The target is cytochrome c from Sphingobacterium.

Target sequence: MQYATNGQKIYVKHCQNCHGANGEGLGKLYPPLTDANFLNENRSKLACIVKNGMSGEIKVNNTLFNQQMPGVPELSSVDIAYVLTYVTTYFGDSKTHFKKEEIEDFLKNCK

Starting antibody Fv, with each chain numbered sequentially: VH: QVQLVQSGAEVKKPGSSVKVSCKASGGEYNYGPTSWVRQAPGQGLEWMGWILPKPRKTNYAQKFQGRVIITADESSNTAYMELNSLKSEDTAVYYCAKVPRPNDPSEIISNGPEFPIWGQGTMVTVSS VL: DIVLTQTPLSLPVSLGDQASISCRSSQSYIDGNGGNILHWYLQKPGQSPKLLIYKADNRASGVPDRFSGSGSGTDFTLKISRVEAEDLGVYFCSQITGDLITTFGAGTKLELK

This is the structural model for those sequences.
Amino acid sequence: MQYATNGQKIYVKHCQNCHGANGEGLGKLYPPLTDANFLNENRSKLACIVKNGMSGEIKVNNTLFNQQMPGVPELSSVDIAYVLTYVTTYFGDSKTHFKKEEIEDFLKNCK
Amino acid sequence: QVQLVQSGAEVKKPGSSVKVSCKASGGEYNYGPTSWVRQAPGQGLEWMGWILPKPRKTNYAQKFQGRVIITADESSNTAYMELNSLKSEDTAVYYCAKVPRPNDPSEIISNGPEFPIWGQGTMVTVSS
Amino acid sequence: DIVLTQTPLSLPVSLGDQASISCRSSQSYIDGNGGNILHWYLQKPGQSPKLLIYKADNRASGVPDRFSGSGSGTDFTLKISRVEAEDLGVYFCSQITGDLITTFGAGTKLELK
Repeated sequence: MQYATNGQKIYVKHCQNCHGANGEGLGKLYPPLTDANFLNENRSKLACIVKNGMSGEIKVNNTLFNQQMPGVPELSSVDIAYVLTYVTTYFGDSKTHFKKEEIEDFLKNCK
Repeated sequence: QVQLVQSGAEVKKPGSSVKVSCKASGGEYNYGPTSWVRQAPGQGLEWMGWILPKPRKTNYAQKFQGRVIITADESSNTAYMELNSLKSEDTAVYYCAKVPRPNDPSEIISNGPEFPIWGQGTMVTVSS
Repeated sequence: DIVLTQTPLSLPVSLGDQASISCRSSQSYIDGNGGNILHWYLQKPGQSPKLLIYKADNRASGVPDRFSGSGSGTDFTLKISRVEAEDLGVYFCSQITGDLITTFGAGTKLELK
């Protein structure tokens, strides 16, 4: 509950502008956040994507996306844990939370 | 509720330019594209192009490539469409349109690439 | 480039009639984020267009259930089961690619006999 409430606030402030209130994305420009397989398969990369952004081609819901995503470098590891828990739980199918320490470990491996 | 308010009607001479503004208000943030569509009197709708705020990107219909410039001012939530080298066939009502993406997730929104929100239209008359 | 052909261009009706409007596309509808999504709009005299049906068969918020959309591939139909005075105006179909490039049909004017 507390993760979801805090995560939603961060999502609204930093993510919803592009990904939509329901994580629906926008055409072939902004990917949806509703592909549970993508979220699960890339779980260890999500923190880096949020912090640093991403570029390059990805496949989401069987659609190719190649739009640059800016990062949100001002988010703390706690904030990233909140927003990723919100996204993976509410838009994906995850039953688990992200912990601060787990996010810190993931962020060590960003490249 | 999000509203799009456009600048007032204009009368122009051939060869000149027009710049129409479109201001979003009502708590809407400028995310997703702002699109421009025109309608000549008694005619259908014609898509002109759009501007996307993040990353800043434009896409123009082939017919208008080289004559249209679509810009935006994020600080004022205002988009602009400038059409150059005006001809009499450019006489039309010019509309802006957006997909609304409100900050409050409890608000009703339209998902996907559609135009549920339109400005009131700006009549541009080109005559000598 | 997508070409949308609407028929008829003018549809005279009496109030209470059933009305049917066709939209044929040069490119098939691709659902999801793949693009070529088909929508219907109503433009009443002196007003901006208003979304009526999205993604071929979904009524927009506030649209009465007498309106229905159907179709797949390249052929799409808008039906009004019982025309009311407020339904008069010009109906446009549109098709939107995944890159948000939009094409509109020429319009069908629904008018009283």

The structures and effects on binding described here are a model's predictions, presumably reasonable but not measured.

## Variant 1

What follows from N to P at heavy position 111, together with L to G at light position 100?

Result: Predicted affinity decreases. Neither the start nor this variant can be placed reliably on the target, so contacts offer no explanation. The start remains the running best.

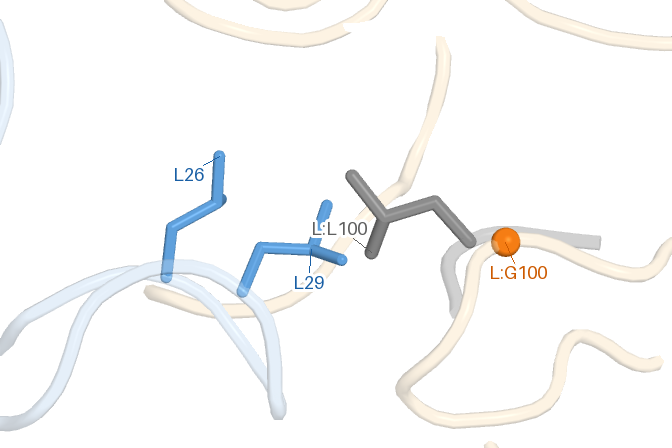
Light L to G at position 100 near target L26 and L29, with the old side chain gray, the new one orange and target residues blue. These views use one predicted model apiece and draw its polar contacts as dashes; a bond that most other predictions lack is treated as absent in the text.

## Variant 2

How about P to Y at heavy position 55 and G to H at light position 32?

Result: The modelled interaction gets stronger, and both substitutions are carried forward. A credible pose emerges, with heavy Y55 resting against target Y30 and light H32 grazing target N61 and T63. The new rings may supply surface that proline and glycine lack, though their contributions cannot be separated.

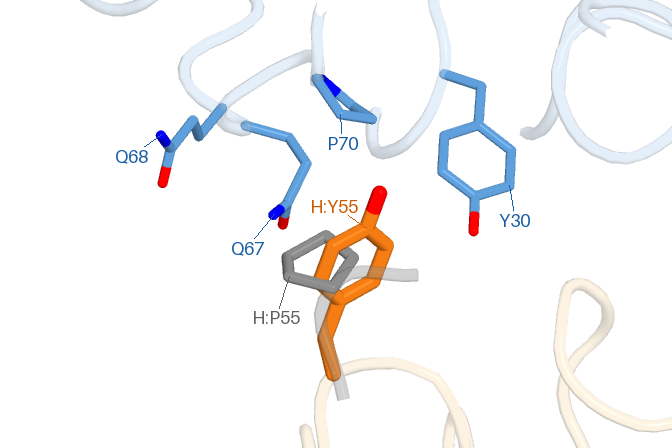
Heavy P to Y at position 55, with target Y30, Q67, Q68 and P70.

## Variant 3

What does P to Y at heavy position 113, in CDR-H3, do alone?

Result: This is expected to be a weaker binder than the running best. The proline only brushes target L26, yet with tyrosine the pose becomes uncertain. So faint a contact hardly explains the loss.

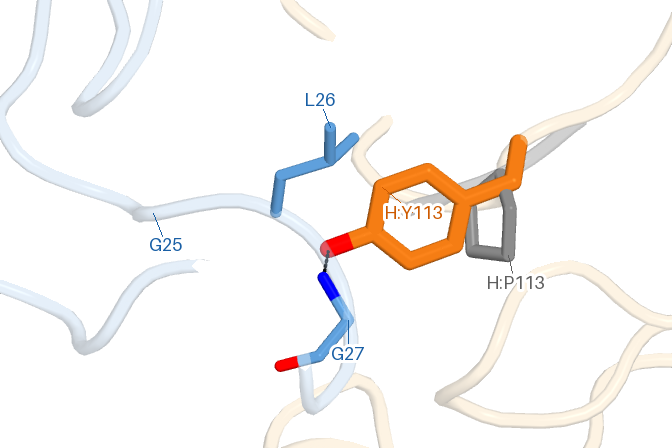
Heavy P to Y at position 113, with target G25, L26 and G27.

## Variant 4

What if the heavy chain takes E to N at position 28, S to G at 106 and F to L at 115?

Result: Predicted affinity increases, making this the running best. Heavy position 28 gives up a faint touch on target N17, heavy G106 just reaches target V12, and heavy position 115 still has no lasting contact.

Elsewhere, heavy P105 settles against target K13 and light L100 against target L29, while heavy R101 loses a hydrogen bond to the target N17 backbone. The benefit may be indirect, through how the loops sit.

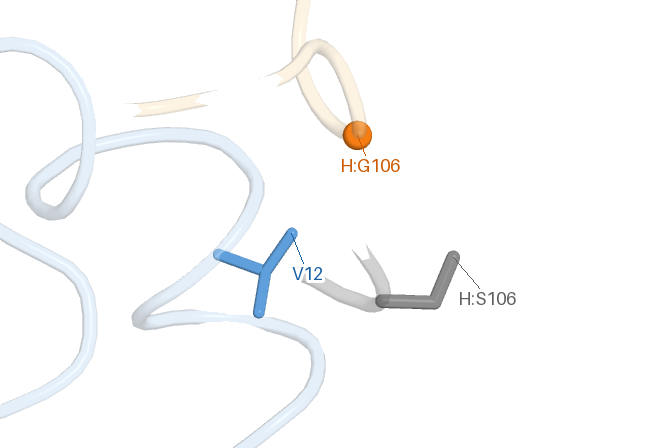
Heavy S to G at position 106 near target V12, with the old binder laid onto the new pose.

## Variant 5

In this background, what comes of P to Y at heavy position 113?

Result: Predicted affinity is essentially unchanged, and the proline stays. Tyrosine keeps the contact with target L26 and adds packing and a backbone hydrogen bond at target G27. However, the pose shifts, separating heavy K57 from target L29 and heavy P105 from target K13. Gains and losses plausibly cancel.

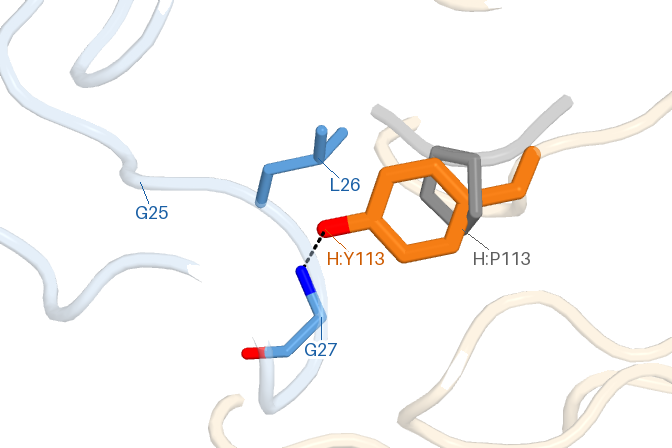
Heavy P to Y at position 113, beside target G25, L26 and G27.

## Variant 6

What happens with Y to D at heavy position 31, N to Y at heavy 103 and L to E at light 100?

Result: The modelled interaction gets much weaker, and no dependable pose remains. In the running best, heavy Y31 lies against target N17 and C18, its backbone bonding to target Y30. Light L100 covers target L29, and heavy N103 skims target N17. Putting charges in place of packing side chains is a likely cost, although no substitution is isolated.

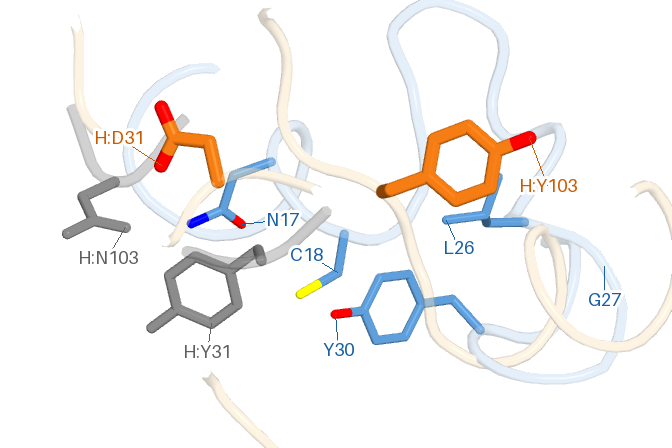
Heavy Y to D at position 31 and N to Y at 103, laid onto the earlier pose near target N17, C18 and Y30.

## Variant 7

What is the effect of R to G at heavy position 101, in CDR-H3?

Result: Predicted affinity decreases sharply. Arginine packs against target N17 and L26 and hydrogen-bonds to the backbone of target C18 and G25. With glycine, the model cannot settle on a pose. This lone substitution suggests that arginine's long reach and hydrogen-bond donors anchor the loop.

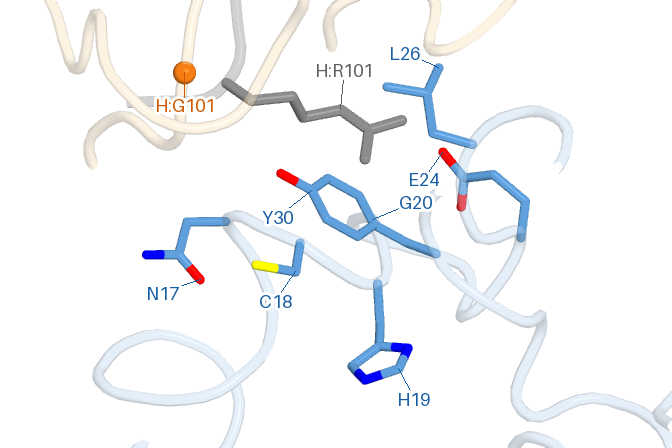
Heavy R to G at position 101, laid onto the earlier pose near target N17, C18 and L26.

## Variant 8

How does the heavy chain fare with Y to T at position 31, K to S at 57 and R to W at 101?

Result: A far weaker binder is expected, with no reliable placement. The substitutions replace the ring on target N17 and C18, the lysine on target L29 and the arginine that bonds to the target backbone. Tryptophan presumably cannot copy those bonds, but the other changes may also contribute.

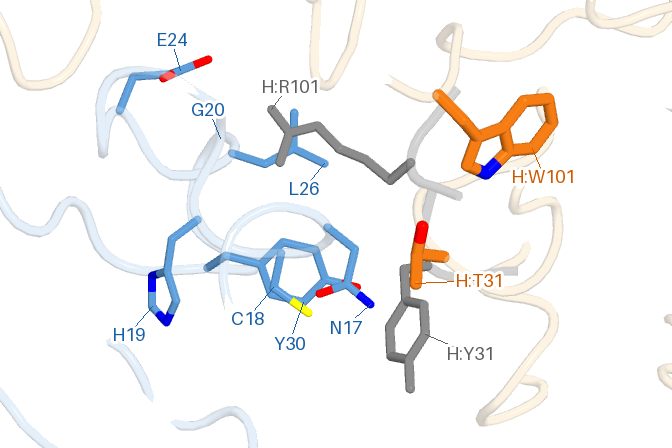
Heavy R to W at position 101 and Y to T at 31, laid onto the earlier pose near target N17, C18 and Y30.

## Variant 9

And P to A at heavy position 33, paired with G to S at light position 98?

Result: Predicted affinity decreases greatly, and the pose is again unresolved. Beforehand, heavy P33 lightly touches target L26 and L29, and light G98 forms a backbone-to-backbone hydrogen bond with target K28. Alanine and serine can both form such bonds, so altered loop shape is one possible cause.

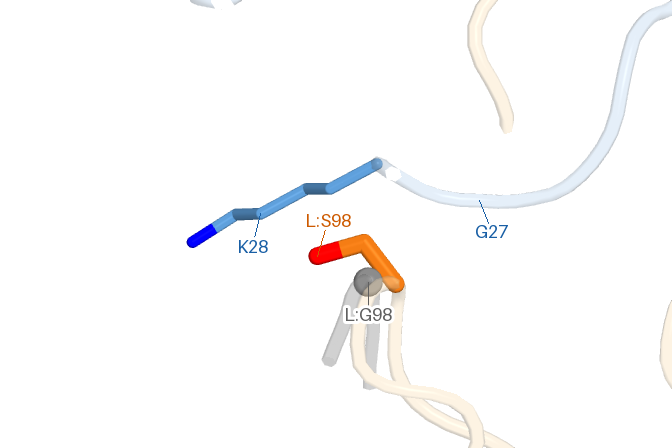
Light G to S at position 98, with target G27 and K28.

## Variant 10

What do N to Y at position 33 and G to N at 98 do in the light chain?

Result: The modelled interaction gets far weaker. Light Y33 keeps the hydrogen bond to the target E24 backbone, adds one to target G23, and packs against target E24 and T34. Light N98 retains the backbone bond to target K28 and leans on target G27 and K28.

Light H32 also gains packing on target T63, and light D99 a salt bridge to target K28, while heavy R101 leaves target L26. These mostly added contacts do not explain the drop.

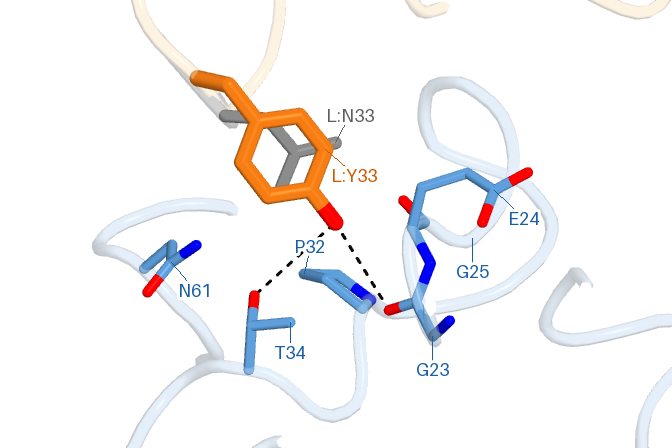
Light N to Y at position 33, with target G23, E24 and T34.

## Variant 11

What about G to F at light position 98, in CDR-L3, by itself?

Result: Predicted affinity increases, and this becomes the running best. Phenylalanine preserves the backbone bond to target K28 and adds packing there, perhaps along the lysine's nonpolar stem.

Heavy P102 now meets target Q16 and N17, and heavy R101 trades its bond to the target G25 backbone for one to target N17. Heavy P105 loses target K13, and light H32 stops packing on target G27. The gain may therefore be partly indirect.

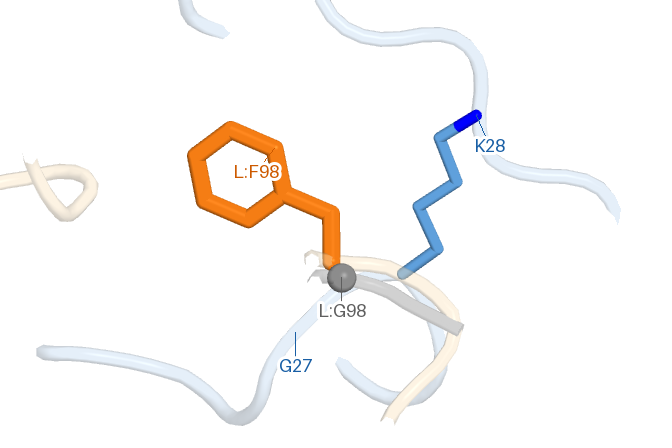
Light G to F at position 98, with target G27 and K28.

## Variant 12

Where does P to K at heavy position 100 lead?

Result: This variant is expected to be a weaker binder. Neither residue holds a contact with the target, but packing is lost between heavy W50 and target L29, heavy R101 and target N17, and heavy P102 and target G20. Proline probably braces CDR-H3 so that its neighbours can engage.

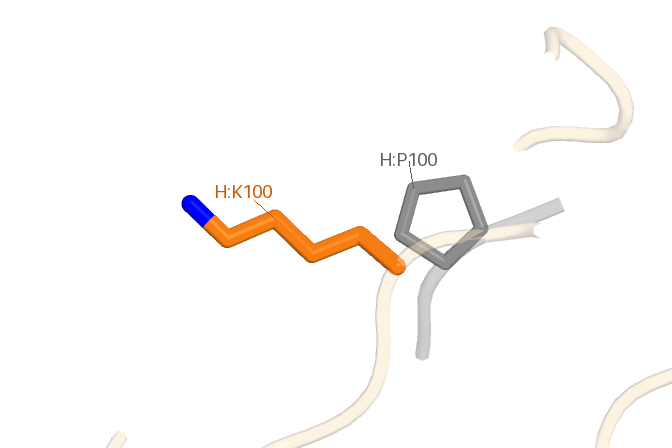
Heavy P to K at position 100, with no target residue close enough to be drawn.

## Variant 13

What happens given N to H at heavy position 103 and H to Q at light position 32?

Result: Predicted affinity decreases steeply. Heavy N103 hydrogen-bonds with target V12, Q16 and N17, whereas histidine merely grazes target Q16 and A21. Neighbouring heavy P102 also loses target N17 and G20.

Light Q32 keeps histidine's contacts with target G27 and P32 and adds hydrogen bonds to target E24 and N61. The heavy substitution thus seems the likelier cause, though it is not tested alone.

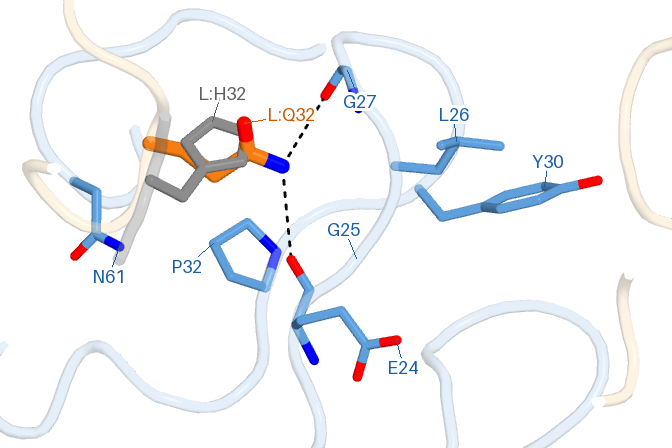
Light H to Q at position 32, with target E24, G27, P32 and N61.

## Variant 14

What comes of Y to F at heavy position 29, K to M at heavy 54 and F to L at light 98?

Result: The modelled interaction gets stronger, and all the substitutions enter the running best. Heavy M54 nestles against target C18, Y30 and P70, where lysine had no stable contact. A flexible, uncharged side chain plausibly suits this largely nonpolar patch.

Heavy Y55 gains packing and a hydrogen bond to the backbone at target Q68. Light L98 keeps the target K28 contacts and adds target G27, while heavy position 29 stays uninvolved. The credit belongs to the combination.

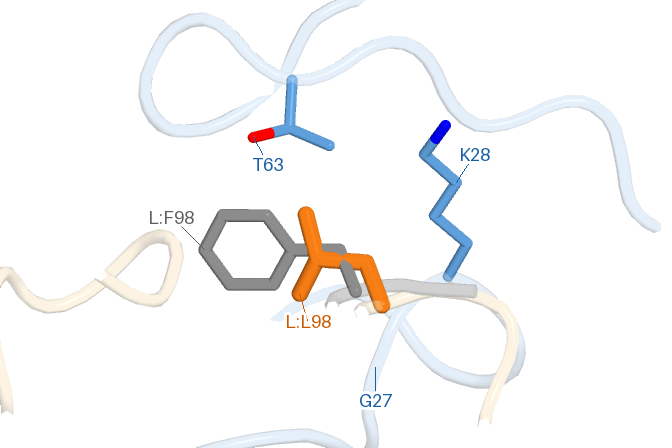
Light F to L at position 98, with target G27, K28 and T63.

## Variant 15

How do L to A at heavy position 52, R to S at heavy 101 and L to F at light 98 perform?

Result: Predicted affinity decreases. Heavy A52 keeps target L29 but no longer reaches target Y30. Heavy S101 only brushes target N17, lacking arginine's bonds to the backbone of target N17 and C18. Light F98 makes the same contacts as leucine.

Heavy W50 also loses target L29, although heavy P33 and Y55 gain it and heavy Y55 reaches target Y30. The shortened side chains probably cost more than this repacking returns.

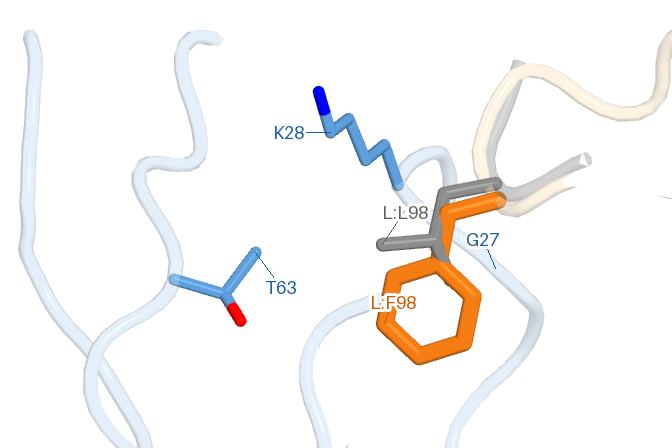
Light L to F at position 98, with target G27, K28 and T63.

## Variant 16

What if the heavy chain carries W to R at position 50, P to H at 102 and N to Q at 103?

Result: A much weaker binder is expected. Heavy R50 abandons tryptophan's contact with target L29. Heavy H102 only skims target Q16 and N17, where proline packed closely, and heavy Q103 loses asparagine's hydrogen bonds, perhaps because it is longer. Heavy P33 also leaves target L26, and heavy M54 leaves target C18 and Y30. No single substitution can be blamed.

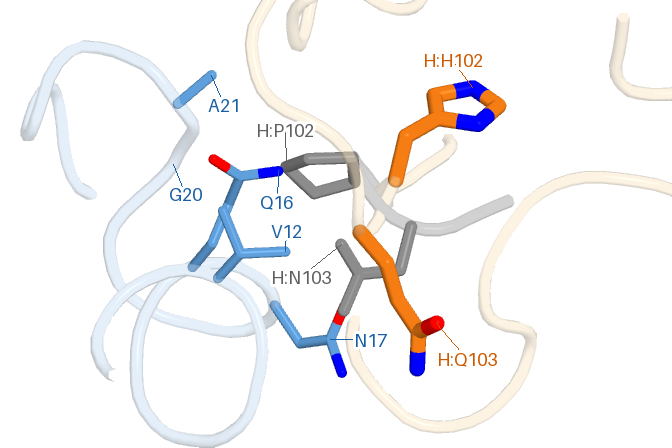
Heavy P to H at position 102 and N to Q at 103, with target V12, Q16, N17 and G20.

## The overall best

Variant 14 is the best design, combining its substitutions with those retained from variants 2 and 4. Its predicted affinity is far above that of the start, and its modelled interface is moderately confident.

Final sequence: VH: QVQLVQSGAEVKKPGSSVKVSCKASGGNFNYGPTSWVRQAPGQGLEWMGWILPMYRKTNYAQKFQGRVIITADESSNTAYMELNSLKSEDTAVYYCAKVPRPNDPGEIISNGPELPIWGQGTMVTVSS VL: DIVLTQTPLSLPVSLGDQASISCRSSQSYIDHNGGNILHWYLQKPGQSPKLLIYKADNRASGVPDRFSGSGSGTDFTLKISRVEAEDLGVYFCSQITLDLITTFGAGTKLELK

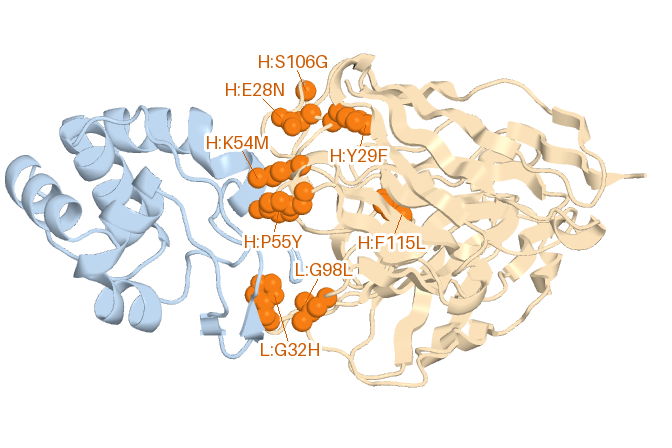
The final complex, with the target pale blue, the binder pale orange and side chains that differ from the start as orange spheres.

## What this target wants

The predictions favor precise polar contacts along target V12 to G20. Heavy R101 reaches the backbone of target N17 and C18, heavy P102 packs alongside, and the short amide of heavy N103 bonds to target V12, Q16 and N17. Heavy P100 appears to support them, and heavy Y31 adds a ring against target N17 and C18.

Around target L26, L29 and Y30, they favor nonpolar side chains: heavy P33, W50, L52, M54 and V99, and light L100. Heavy Y55 and K57 extend the interface to target Q67, and light H32 covers target P32 and T63. Light position 98 suits leucine or phenylalanine, with its backbone bonded to target K28.

They argue against replacing heavy R101 or P100 and, less certainly because those substitutions come in groups, against changing heavy Y31 or N103 or putting charges on target L29. Extra contacts alone do not ensure higher predicted affinity.